Researcher: How does a binder grip a helical surface where hydrophobic side chains lie among many arginines and lysines? It has to cover the greasy patches while accommodating the charges around them. The target is a nucleotidyltransferase/DNA polymerase involved in DNA repair, from Amorphus, possibly just one domain.

The target sequence is: MNDRIKRMKRLQAVQEQIGRLSEQRLSGLVQSEQELRKNEIALVTALDEATLLHGFFVEQMARRVRSLAAEADAKAAEAAVEREKLKEEKLKLKRVEETAKRIEKEYQRLMERRRLEEVVKPVRRIDASLP

The starting minibinder, with 86 residues and two helices, is: MSEELDKVLDRLAKENRKAFEKLNPKYVKLQEKLKNNPDDEEAKKKLKELQEEMDEAQKIMSRIVDKEFEEEEEEFDEEEEEEEEE

Structure prediction before any mutation:
Amino acid sequence: MNDRIKRMKRLQAVQEQIGRLSEQRLSGLVQSEQELRKNEIALVTALDEATLLHGFFVEQMARRVRSLAAEADAKAAEAAVEREKLKEEKLKLKRVEETAKRIEKEYQRLMERRRLEEVVKPVRRIDASLP
Amino acid sequence: MSEELDKVLDRLAKENRKAFEKLNPKYVKLQEKLKNNPDDEEAKKKLKELQEEMDEAQKIMSRIVDKEFEEEEEEFDEEEEEEEEE
């Protein structure tokens, strides 16, 4: 029982670490998407402010805007997948925590039952002629 | 033996944490480099390689945790059922 409690606590700690790694990845994906969309908007604004652009350069800039948008959309899709994975990891952590609590409560009940059994045991002093 | 699995799990958890602490500063530096120059293909490649390394370690740890937890949960549920028969 005590070894099982120790093992469950270690599993909980490892599952927490797995979740922290997933949170870090998600944060990076969201940041990358935001930066790509910021660059996209800046380029669109530059296109709108340009008064004299050669059609060749306009086409090149428009192609880059579409590329930034597509890359941002890809990062958003990766973030959505990672967000679902993180949700599953959080549910697993909650389940591990609940199971660890159940095991710990059972251990406490067993230890209290053993204590009561020691108190109730009859005293085996047949002839106590001690000082 | 479950004591051998405990040692493997502890080693993997330490290696994963150590890898994160080593790789995270590199990851942040590469993200900043790409912020200043989004067309840096070398930085993109390095970032992808770092992420794949972290993902592989996470998959291995997750698989081991899932297996170990399922075994512990089944064993505990069987013990609970036996006690309820009283």

Modeller: The structures and all changes in binding discussed here come from computation, with no measurement behind them.

Researcher: What do the binder mutations D10E and E73P do?

Modeller: The mutant ranks worse, so the start remains the working design. D10 in helix 1 and E73 in helix 2 form salt bridges with target R10 and R95, respectively. The mutant cannot be placed reliably, so its contacts are unknown. Proline may disrupt helix 2.

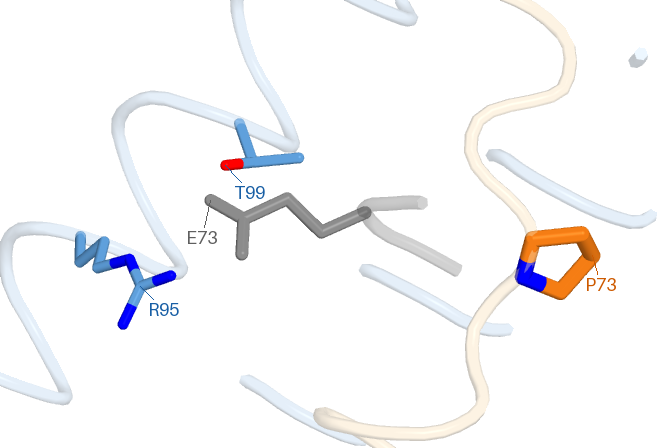
E73P overlaid on the earlier pose, with the old side chain gray, the new one orange, and target R95 and T99 blue. Here and below, any dashes link polar atoms that lie close in one sampled model; only those that persist from model to model count as bonds in the text.

Researcher: And S2G with K35R, both in helix 1?

Modeller: They are predicted to be tolerated, but aren't kept. Glycine gives up serine's hydrogen bond to target R7, while arginine rests against target E35 much as lysine does.

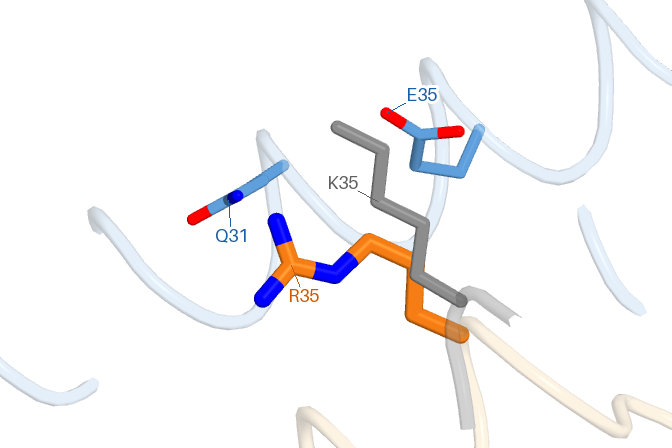
K35R beside target Q31 and E35.

Researcher: What about K35V with E84L?

Modeller: This mutant ranks far better and becomes the working design. Where lysine meets only target E35, valine nestles against S32, E35 and L36, with a backbone hydrogen bond to N39. Nearby, binder N36 and P38 gain contacts with target R64 and S67. Position 84 has no lasting contact either way, so the compact, nonpolar valine is the likelier cause.

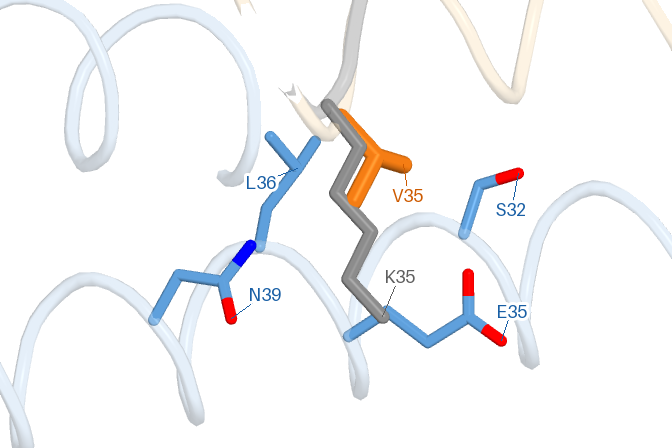
K35V with target S32, E35, L36 and N39, the old binder overlaid on the new pose.

Researcher: How do N16Q and V35K fare?

Modeller: They are expected to reduce affinity greatly and are dropped. Lysine retains only target E35 from valine's patch, and the binder shifts. Q16 also loses asparagine's faint contact with target Q17 and L21. This supports the importance of position 35 without isolating it.

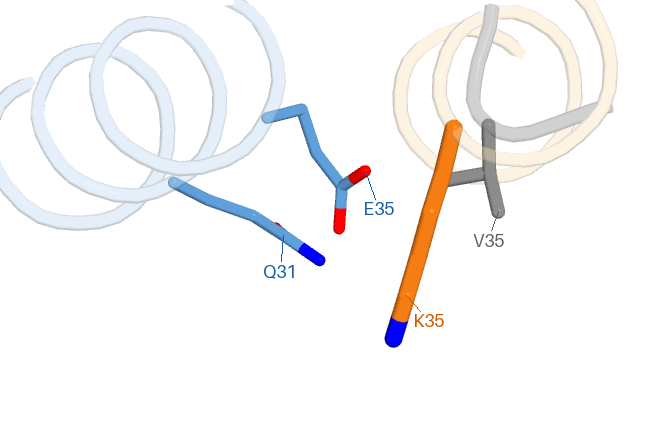
V35K with target Q31 and E35, the old binder overlaid on the new pose.

Researcher: What happens with M54L and E83S in helix 2?

Modeller: The ranking hardly moves, so the working design stays. Either residue at 54 only grazes target R25. Serine at 83 removes a like charge near target E106 but trades a salt bridge with R109 for a hydrogen bond, effects that may cancel.

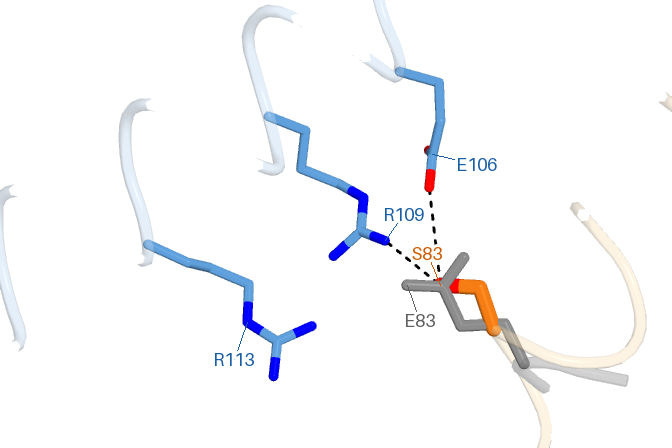
E83S near target E106, R109 and R113.

Researcher: And V35I with E68A?

Modeller: The pair is predicted to be tolerated, though not adopted. Isoleucine, also branched and nonpolar, preserves valine's contacts. Alanine at 68 still lies against target L11, suggesting that this contact needs no long acidic side chain.

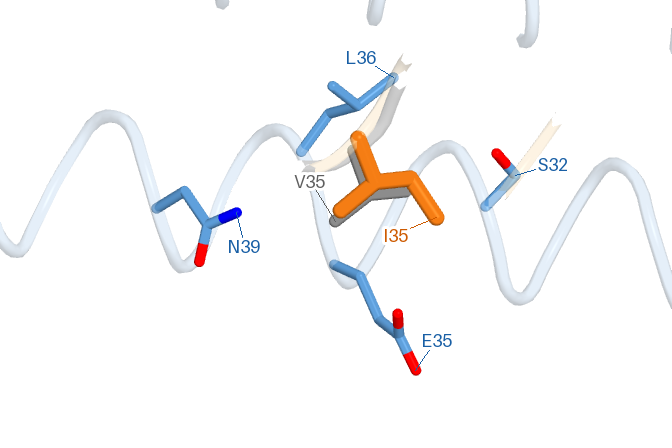
V35I with target S32, E35, L36 and N39.

Researcher: What do E3L and E72K give?

Modeller: An expected weaker binder, which is set aside. Position 3 only brushes target R7 before and after. Binder E72, however, forms salt bridges with target R4 and R7. Lysine keeps the packing against R7 and M8 but brings positive charge beside R7, so repulsion is a plausible cause.

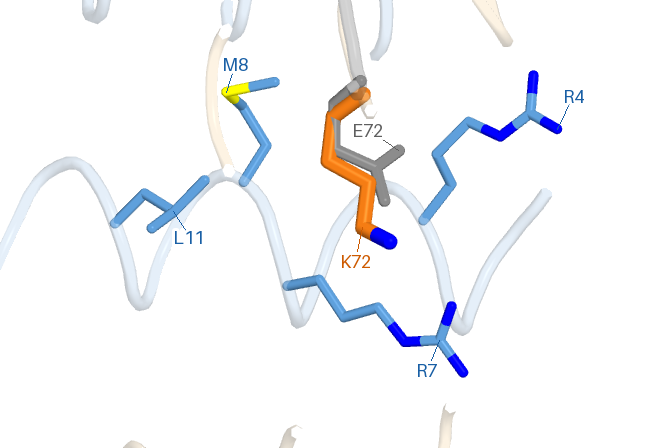
E72K among target R4, R7, M8 and L11.

Researcher: How about E72P with E80G?

Modeller: That mutant ranks far worse and is discarded. Proline has a backbone hydrogen bond with target R4 but loses glutamate's salt bridges and packing, and glycine loses E80's bridge to target R102. Both replacements also tend to destabilize helices, which may add to the cost.

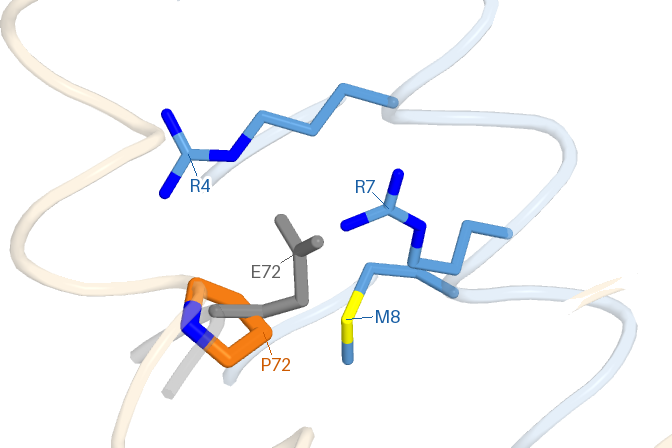
E72P beside target R4, R7 and M8.

Researcher: And E72Q with E83T?

Modeller: It ranks level with the working design, which stays. Glutamine hydrogen-bonds to target R4 and still lies against R7 and M8. Threonine only skims target E106 and R109, giving up both repulsion and attraction. Position 72 apparently can do without negative charge if polar contact and packing survive.

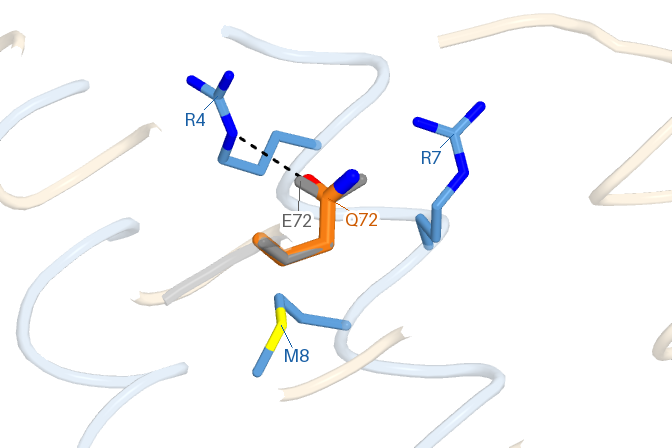
E72Q beside target R4, R7 and M8.

Researcher: What follows from F69L and E80L?

Modeller: Expected affinity is about unchanged, and neither is kept. Leucine at 69 no longer reaches target M8 but still covers R95, V96 and T99, so an aromatic ring seems optional. The bridge from position 80 to target R102 disappears without evident cost.

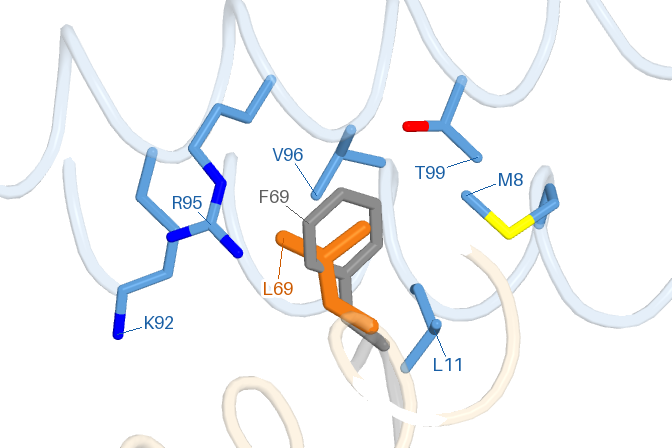
F69L with target M8, R95, V96 and T99 among its neighbours.

Researcher: What about P38Q with E73D?

Modeller: Together they are predicted to be severely damaging, and are dropped. P38, in the loop between the helices, sits against target S67, L68 and E71, whereas glutamine scarcely reaches that surface. The shorter aspartate at 73 exchanges contacts with target R95 and T99 for a salt bridge to R102. Either mutation could be responsible.

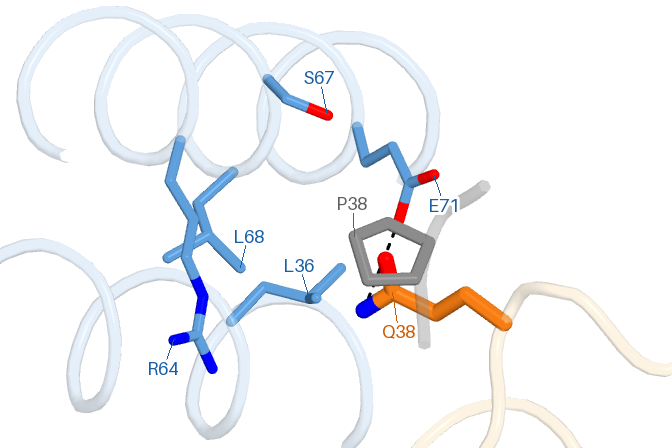
P38Q near target L36, R64, S67, L68 and E71.

Researcher: And L9Q with Q31W in helix 1?

Modeller: This mutant ranks worse and isn't retained. Tryptophan settles against target G28 and L29, which binder Q31 only brushes. But glutamine at 9 keeps just target R10, losing leucine's contact with L11, and binder S2 and D6 lose their bonds to target R7. Those losses may outweigh the added packing.

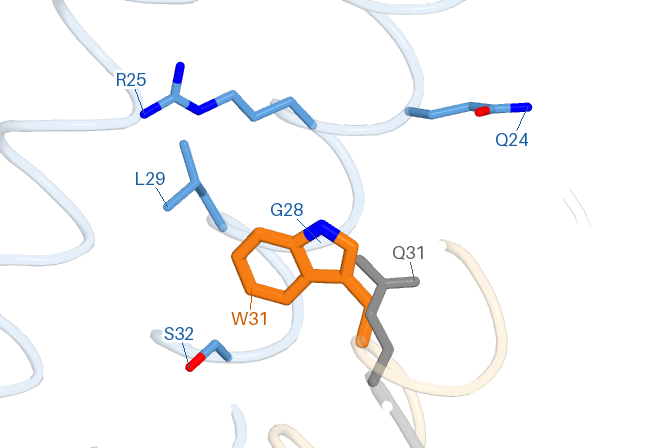
Q31W near target G28, L29 and S32, the old binder overlaid on the new pose.

Researcher: How do D6Q and K44H compare?

Modeller: They rank about even, leaving the working design in place. Glutamine lies against target R7 in place of aspartate's salt bridge, while histidine hydrogen-bonds to target E71, which lysine hardly reaches. The gain may offset the loss.

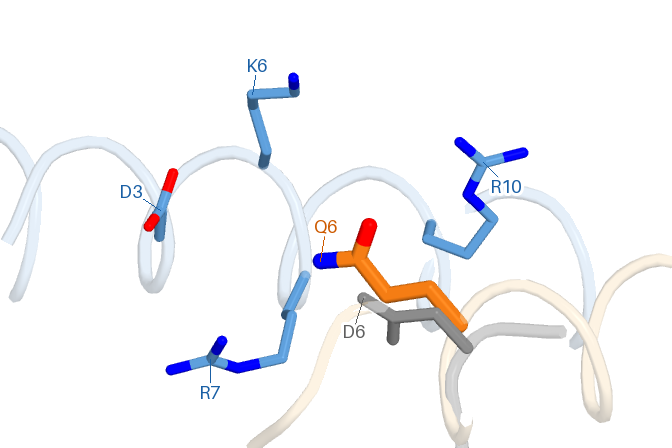
D6Q near target D3, K6, R7 and R10.

Researcher: What about D39H and E75Y?

Modeller: They are predicted to be tolerated, but don't carry forward. In the loop, histidine loses aspartate's hydrogen bond to target S67. In helix 2, tyrosine replaces a salt bridge to target R4 with packing, a reasonable exchange since aromatic rings can lie against arginine.

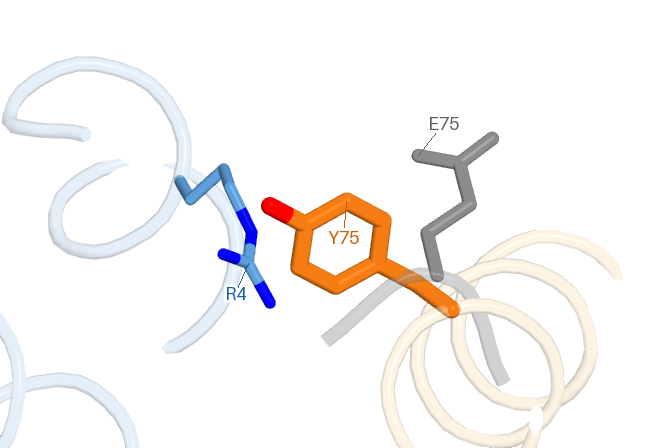
E75Y beside target R4.

Researcher: And E3P with L34R?

Modeller: The mutant is expected to be a weaker binder, so it is dropped. Arginine gains a salt bridge to target E71, where leucine only grazes L36 and E71. Proline loses a faint contact with target R7. These contacts don't readily explain the decline.

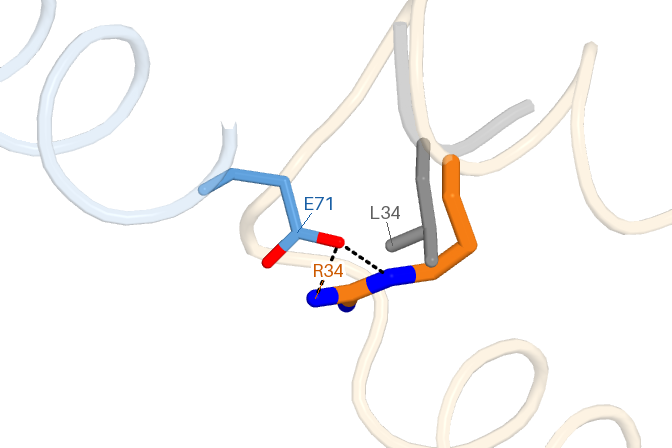
L34R beside target E71.

Researcher: What do S2A and D10M do?

Modeller: They are expected to enhance affinity, and this mutant becomes the working design. Alanine gives up serine's hydrogen bonding to target R7. Methionine lies against target R10 without aspartate's salt bridge. The contacts alone don't explain the gain. Both new residues favor helices, and methionine may suit arginine's nonpolar stem, but neither mutation can be credited separately.

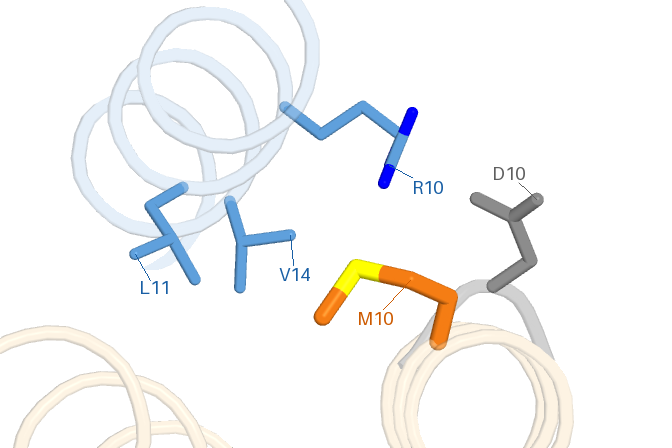
D10M with target R10, L11 and V14.

Researcher: Which design is best overall?

Modeller: That one, which carries S2A, D10M, K35V and E84L. It ranks far better than the start, and its interface is predicted with confidence.

Its sequence is: MAEELDKVLMRLAKENRKAFEKLNPKYVKLQEKLVNNPDDEEAKKKLKELQEEMDEAQKIMSRIVDKEFEEEEEEFDEEEEEELEE

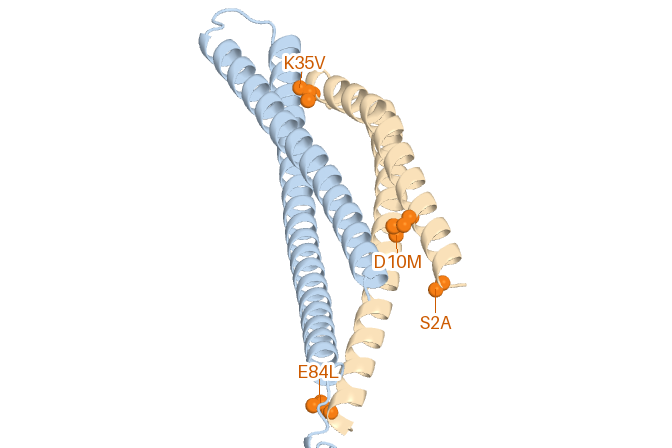
The final complex, with the target pale blue, the binder pale orange, and side chains that differ from the start as orange spheres.

Researcher: So what does this target want from a binder?

Modeller: The predictions favor compact nonpolar contact around the binder's turn: valine or isoleucine at 35 against target S32, E35 and L36, and probably proline at 38 against target S67, L68 and E71. Along helix 1, they favor alanine at 2 together with methionine at 10, and possibly leucine at 9.

In the modelled interface, binder F20, M61, V65 and F76 supply further hydrophobic contact, Q58 makes hydrogen bonds, and D55 and D66 pair with target R25 and K92, though these positions go untested. Binder position 69 accepts phenylalanine or leucine, and 72 accepts glutamate or glutamine facing target R4 and R7. The salt bridges from binder positions 6, 75, 80 and 83 look replaceable.

The predictions argue against lysine at 35 or 72, and against prolines within the helices. They also suggest keeping E73 and being wary of arginine at 34. Since the mutations all come in pairs, each of these preferences remains an inference.